# Editing a nanobody against UPF0180 protein BA_1413

The target is BA_1413, a small bacterial protein of the UPF0180 family. Its binding site comprises a strand and the neighboring helices and loops.

Target sequence: MRIKARIGVENSLTDVQQALKQQGHEVVTLNSEQDAQGCDCCVVTGQDSNMMGIADASIKGSVITAHGLTTDDICQQVESRT

Starting nanobody: QVQLVESGGGLVQAGGSLRLSCAASESFSSIYMMGWFRQAPGPEREFVATITLSNGKTYYRNSVKGRFTISRDNAKNTVYLQMNNMKPEDTAVYYCAALRYDSSYPNVAELYWGQGTQVTVSS

The predicted pose of the binder on its target:
């Protein structure tokens, strides 16, 4: 059984949110940088002005950018980093 | 690992202007986004301005729009913050920040900080 991780995901990435929930992760919708607090990693589009604030609030100080990635690619990146 | 070196801080009177510089130790091709944050005594560090290095798109904190401008010089690996019509509430330590692409995972960007430069606006 895989250990559940806390993953922040931008609101617009609904397919990513659904896929990560199906994998057993706790998904937090990112509406502000404060929502990234306590998240093991954060997935962003790169269009959000708060992207650096999201990285700063996250546990690892980093973000996964969704540009050019499929939902499956993003889920694999999340798994490799949690 | 990228090093960020701020300069241009100092003392300025209200209504005055100051220009901050932040030189990155790497080419902008390895950096997704750079920006400026500031911290006054007590409150948490707050967002000021960012620029996405691939397309030049900028974002500003509402309280600085129209007064502050972020820009870049790709040849010098440097971003600037031009601060006009400065107010006492702009007094803070200003930090340069960068989201640098991970060398192994290009869709991963990691946050790096400069050491900060003091800006003081007297009334």
């Amino acid at each position: 059984m895989r250990i559940k991780a806390r993953i922040g995901v931008e609101n617009s990435l609904t397919d990513v949110q659904q896929a990560l929930k199906q994998q057993g992760h706790e998904v937090v919708t990112l509406n502000s940088e404060q929502d990234a607090q306590g998240c093991d990693c954060c997935v962003v589009t790169g269009q959000d002005s708060n992207m650096m604030g999201i990285a700063d609030a996250s546990i690892k100080g980093s973000v996964i950018t969704a540009h050019g990635l499929t939902t499956d690619d993003i889920c694999q990146q999340v798994e490799s980093r949690t | 690992q990228v090093q960020l070196v701020e300069s241009g801080g100092g003392l300025v009177q209200a209504g005055g202007s100051l220009r901050l510089s932040c030189a990155a130790s790497e080419s902008f091709s390895s950096i997704y986004m750079m920006g400026w944050f500031r911290q006054a005594p007590g409150p948490e560090r707050e967002f000021v301005a960012t620029i996405t290095l691939s397309n030049g798109k900028t974002y500003y904190r509402n309280s600085v729009k129209g007064r502050f401008t972020i820009s870049r010089d790709n040849a010098k690996n440097t971003v600037y913050l031009q601060m006009n019509n400065m107010k006492p509430e702009d007094t803070a330590v200003y930090y340069c920040a960068a989201l640098r692409y991970d060398s192994s995972y290009p869709n991963v960007a990691e946050l790096y900080w400069g050491q900060g430069t003091q800006v003081t606006v007297s009334s």

The binder's CDR3 loop forms backbone hydrogen bonds with target Gly61, Val63 and Thr65, while loop and framework side chains surround target Met51, Met52 and Asp56. All structures and binding outcomes here are computed predictions, not experimental measurements. Each variant is made from the current lead, initially the starting nanobody, and all edits are in the binder.

## Tyr105Ser

For the binder carrying Tyr105Ser, predicted association is on par with the current lead. Both side chains only graze target Gln77, so the CDR3 ring appears to contribute little. Tyr105 stays.

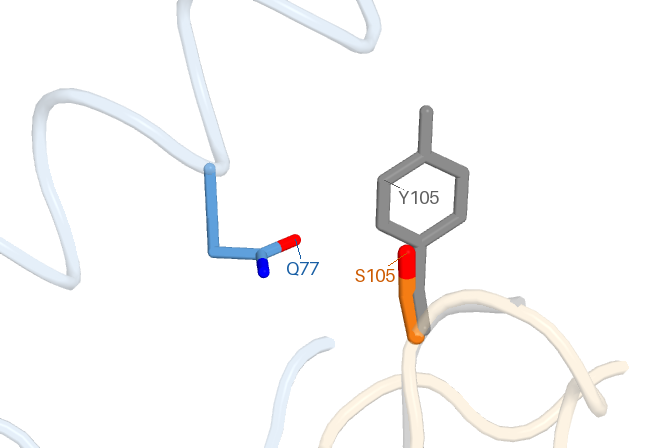
Tyr105Ser beside target Gln77, with the old side chain gray, the new one orange and the target blue. Only one of the repeated predictions is pictured each time, with dashes for its possible hydrogen bonds; only those that persist from model to model count as bonds in the text.

## Leu111Asp

The Leu111Asp variant is predicted to bind far worse and is dropped. In CDR3, Leu111 rests against target Met52, Ala55 and Asp56. The variant has no reliable pose, plausibly because aspartate removes nonpolar packing and brings negative charge toward target Asp56.

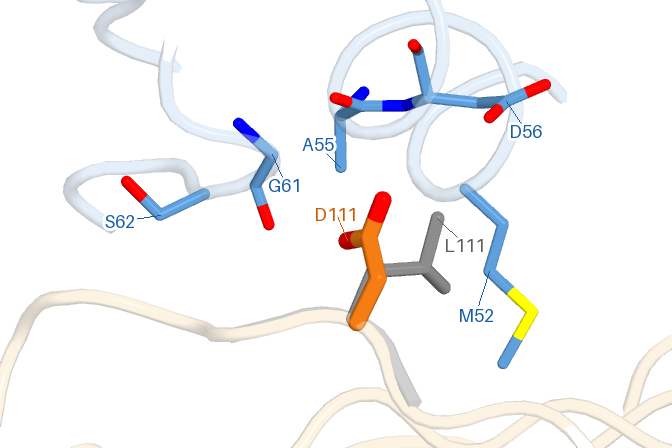
Leu111Asp laid onto the earlier pose, with target Met52, Ala55 and Asp56.

## Leu99Ile and Asn107Val

Relative to the current lead, Leu99Ile with Asn107Val greatly weakens predicted association. In CDR3, Leu99 contacts target Met51 and Met52, while Asn107 hydrogen-bonds to target Thr65 and His67. Valine cannot form side-chain hydrogen bonds, and isoleucine branches differently from leucine. Either could matter, but the variant's placement is uncertain. Neither is kept.

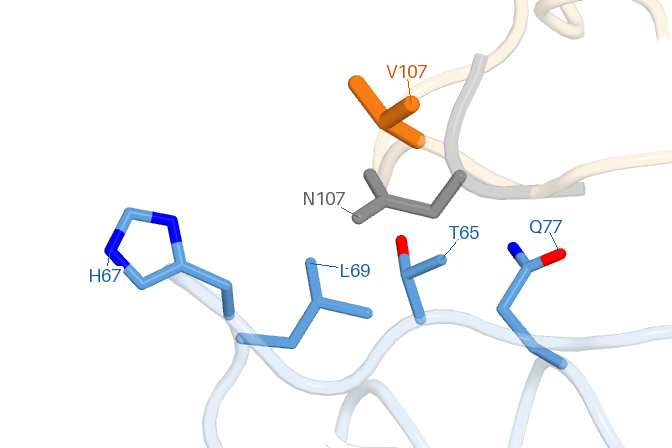
Asn107Val with target Thr65, His67 and Leu69.

## Gly35Lys

Carrying Gly35Lys, the binder is impaired in predicted binding. This CDR1 glycine only brushes target Met52, whereas lysine forms a salt bridge with target Asp56. However, the pose shifts, separating binder Tyr32 from target Gly46 and Met51, and binder Phe37 from target Met52. These losses may outweigh the new contacts, and Gly35 stays.

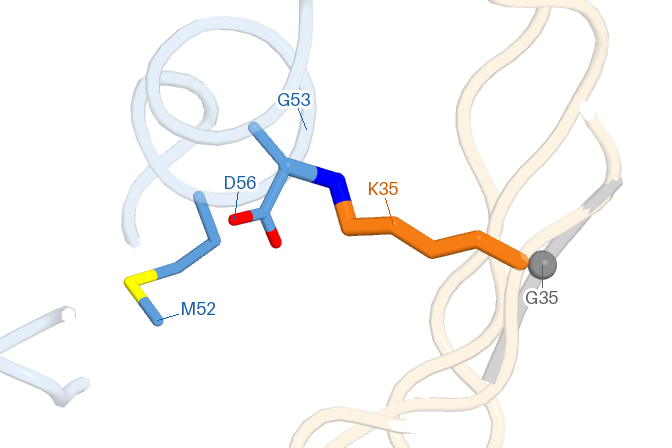
Gly35Lys with target Met52, Gly53 and Asp56, the old binder laid onto the new pose.

## Tyr105Leu and Val108Arg

With Tyr105Leu and Val108Arg in CDR3, predicted association is disfavored relative to the current lead. Leucine gains contact with target Arg81. Arginine keeps valine's packing there and adds contacts with target Ile64 and Gln77, but brings two positive charges together. Repulsion is a plausible cause, though neither edit is isolated. Both are dropped.

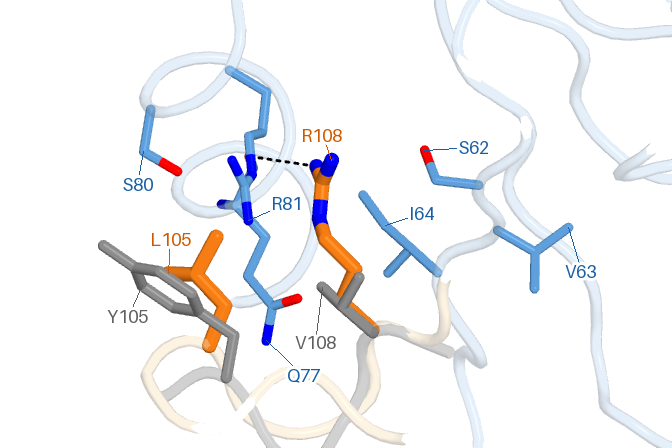
Tyr105Leu and Val108Arg with target Ile64, Gln77 and Arg81.

## Tyr59Trp

The Tyr59Trp variant is expected to bind about as well as the current lead and is not kept. The larger CDR2 ring extends contact from target Ser49 to Asp48 and Asn50, while binder Tyr32 loses its hydrogen bond to target Gly46. Broader contact brings no evident net benefit.

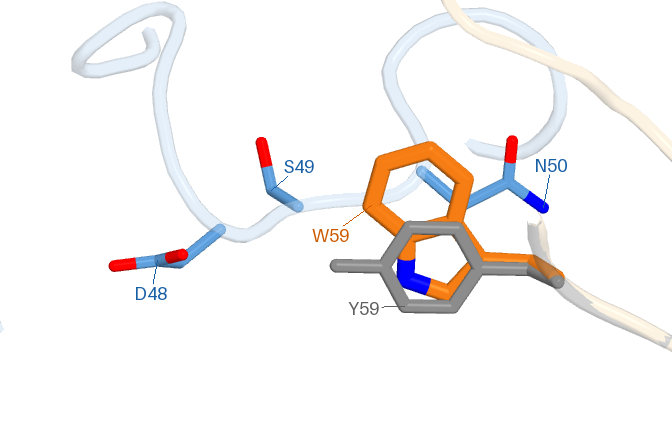
Tyr59Trp with target Asp48, Ser49 and Asn50, the old binder laid onto the new pose.

## Ala98Pro

Relative to the current lead, Ala98Pro sharply weakens modelled association and is discarded. Ala98 lies at the base of CDR3, scarcely touching target Met52. No dependable pose emerges with proline, which restricts the backbone and removes an amide hydrogen, perhaps distorting the loop.

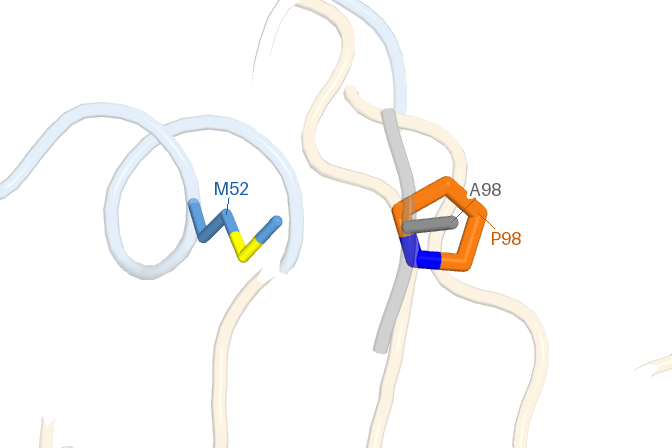
Ala98Pro laid onto the earlier pose, with target Met52.

## Tyr101Arg

Carrying Tyr101Arg, the binder is improved in predicted binding and becomes the current lead. Neither residue at this CDR3 position touches the target consistently. Binder Tyr32 gains contact with target Thr65, but the contacts do not clearly explain the improvement.

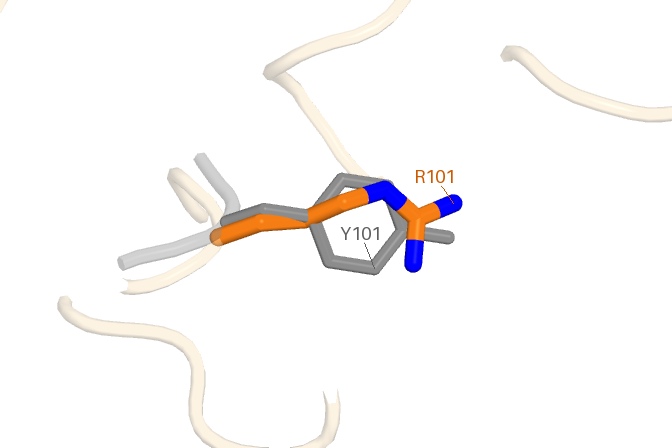
Tyr101Arg, with no target residue close enough to be drawn.

## Tyr59Phe

For the binder carrying Tyr59Phe, computed association is on par with the current lead. Phenylalanine preserves the packing against target Ser49, suggesting that the hydroxyl is dispensable. Tyr59 stays.

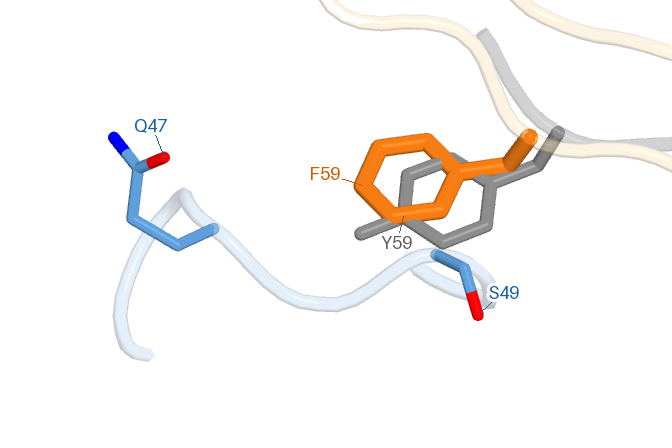
Tyr59Phe with target Gln47 and Ser49.

## Tyr59Gln

The Tyr59Gln variant is predicted to bind about the same, leaving the current lead in place. Glutamine hardly reaches target Ser49, so the ring's packing there also seems unimportant.

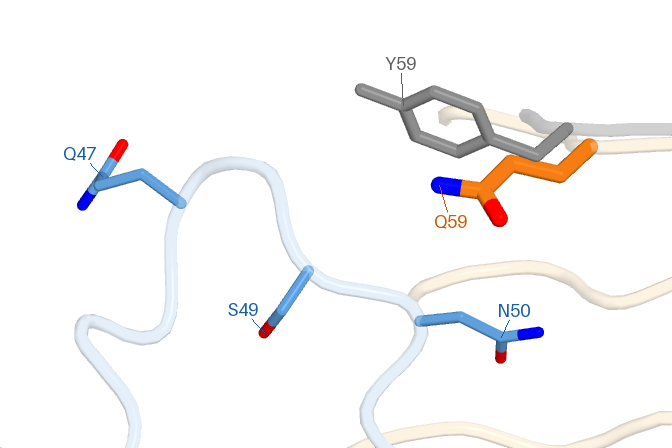
Tyr59Gln with target Gln47, Ser49 and Asn50.

## Ala109Leu

Relative to the current lead, Ala109Leu strengthens predicted association and is carried forward. Leucine preserves this CDR3 position's backbone hydrogen bond with target Val63 and adds packing against target Val63 and Thr65, although binder Tyr32 loses contact with the latter. Covering the strand with a larger nonpolar side chain probably supplies the gain.

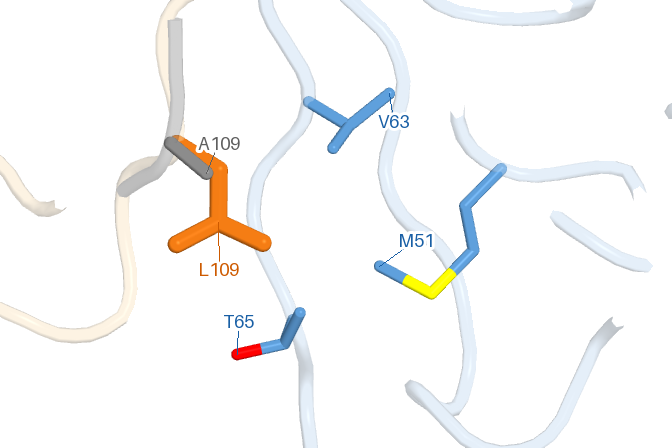
Ala109Leu with target Met51, Val63 and Thr65.

## Val108Thr and Leu109Asp

Carrying Val108Thr and Leu109Asp, the binder is severely impaired in predicted binding, and both edits are dropped. Val108 packs against target Arg81, and Leu109 against the target strand, but the variant cannot be placed with confidence. Burying polar groups, especially a charge, is probably costly here, though the two effects cannot be separated.

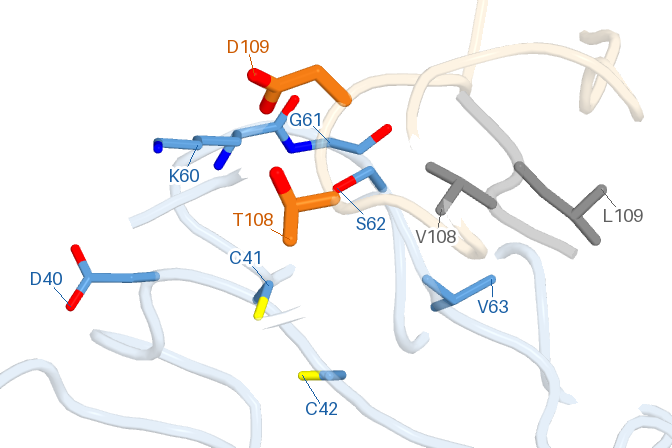
Val108Thr and Leu109Asp laid onto the earlier pose, with target Gly61, Ser62 and Val63.

## Leu99Phe

For the binder carrying Leu99Phe, modelled association is strongly disfavored relative to the current lead. The ring keeps contact with target Met51 but trades target Met52 for Ala55. The pose shifts, and binder Met33, Phe37 and Ala97 also lose target Met52. Phenylalanine seems too bulky for this cluster, and Leu99 stays.

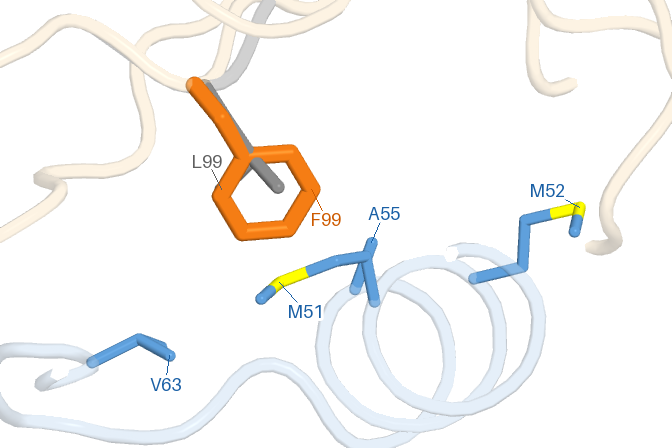
Leu99Phe with target Met51, Met52 and Ala55.

## Asp102Leu

The Asp102Leu variant is expected to bind about the same and is not adopted. A CDR3 salt bridge with target Arg81 gives way to a glancing contact. The bridge apparently adds little, perhaps because water competes for both charges.

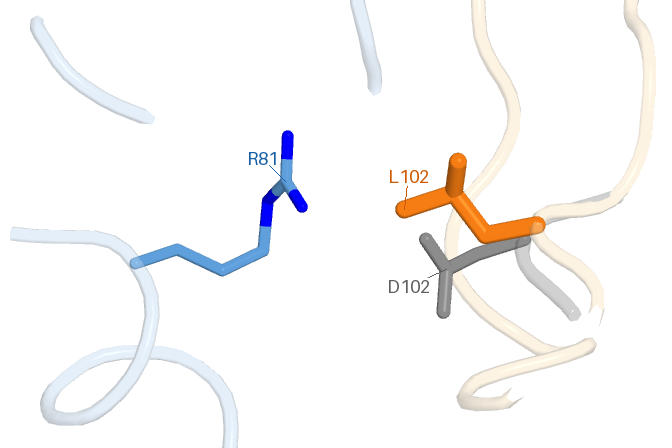
Asp102Leu with target Arg81.

## Leu109Ser

Relative to the current lead, Leu109Ser greatly weakens predicted association. Serine keeps the backbone hydrogen bond but loses the packing against target Val63 and Thr65. The binder shifts, and its Leu111 and Trp113 leave target Asp56. Leu109 is retained, and its side chain appears to help seat the loop.

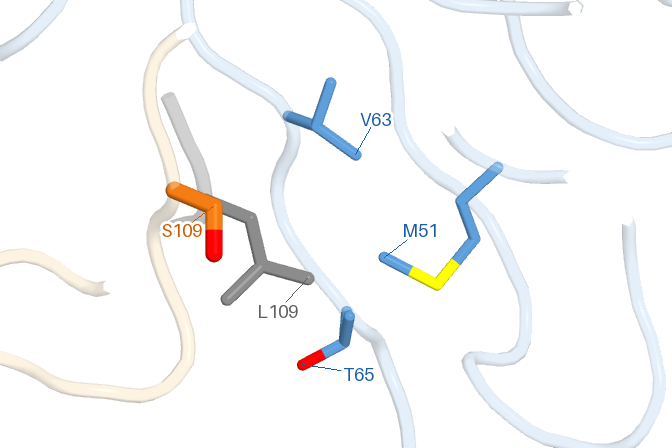
Leu109Ser with target Met51, Val63 and Thr65.

## Tyr32Trp and Leu109Ile

Carrying Tyr32Trp and Leu109Ile, the binder is greatly impaired in computed binding. In CDR1, tryptophan packs more broadly than tyrosine and hydrogen-bonds to target Asp48 instead of Gly46. Isoleucine keeps the backbone bond but lacks leucine's strand packing, and binder Met33 loses target Met52. Either edit could be responsible, and neither is kept.

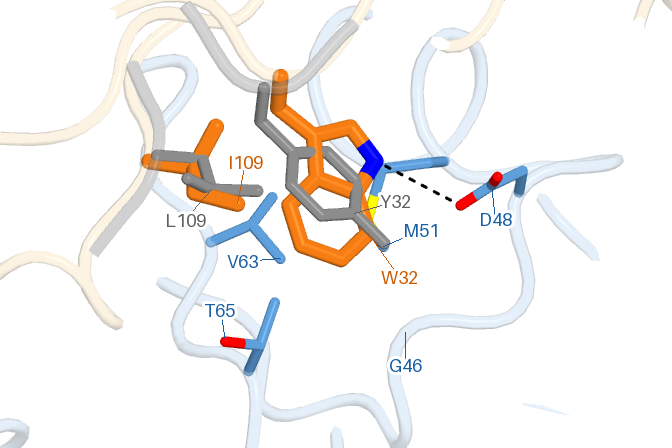
Tyr32Trp and Leu109Ile with target Gly46, Asp48, Val63 and Thr65.

## Thr50Ser and Tyr59Leu

For the binder carrying Thr50Ser and Tyr59Leu in CDR2, predicted association is favored over the current lead, and both edits are kept. Serine maintains contact with target Met52, while leucine touches target Asn50 instead of Ser49. Binder Phe47 gains target Asn50 and Met52, and binder Phe37 gains target Asp56, although binder Tyr32 and Ala97 each lose an interaction. The smaller side chains may together let the framework settle closer.

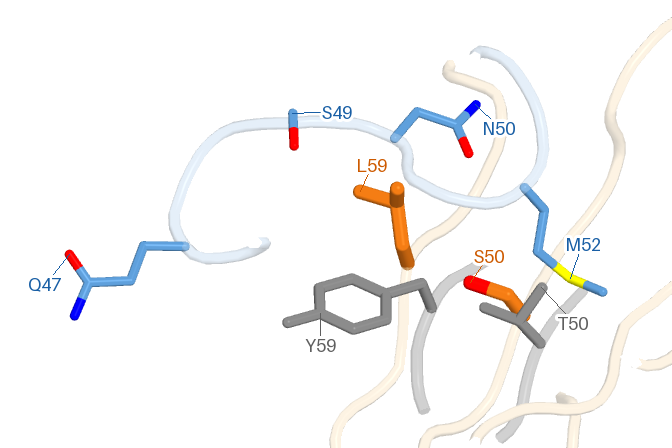
Thr50Ser and Tyr59Leu with target Ser49, Asn50 and Met52.

## The design with Thr50Ser, Tyr59Leu, Tyr101Arg and Ala109Leu

The best design combines these edits. It is predicted to bind far better than the starting nanobody, with a confidently modelled interface.

Final sequence: QVQLVESGGGLVQAGGSLRLSCAASESFSSIYMMGWFRQAPGPEREFVASITLSNGKTLYRNSVKGRFTISRDNAKNTVYLQMNNMKPEDTAVYYCAALRRDSSYPNVLELYWGQGTQVTVSS

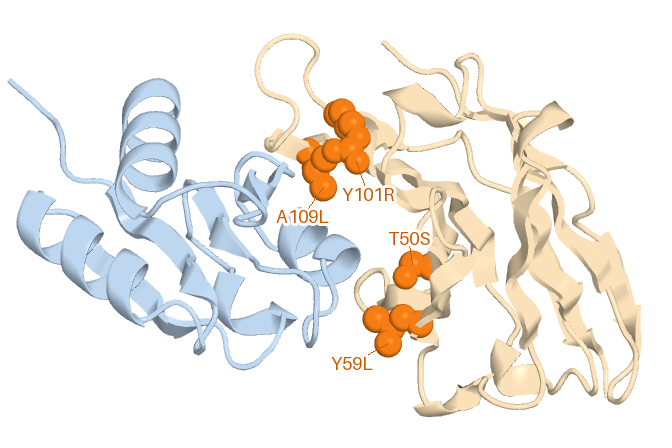
The final complex, with the target pale blue, the binder pale orange and the changed side chains as orange spheres.

## What this target wants

The predictions favor a CDR3 that pairs with the target backbone through binder Asn107, Leu109 and Leu111 and reinforces that pairing with side-chain contacts. Leucine is the preferred residue among those tried at binder positions 99, 109 and 111. They also favor nonpolar enclosure of target Met52 by binder Met33, Phe37, Phe47 and Leu99, with binder Arg45 and Trp113 meeting target Asp56.

Binder Arg101 is favored for unclear reasons, and Ser50 with Leu59 as a pair, while positions 59, 102 and 105 tolerate the single edits tried. The predictions argue against small polar or acidic residues at binder positions 109 and 111, an aromatic ring at 99, lysine at 35, proline at 98 and, more tentatively, positive charge beside target Arg81.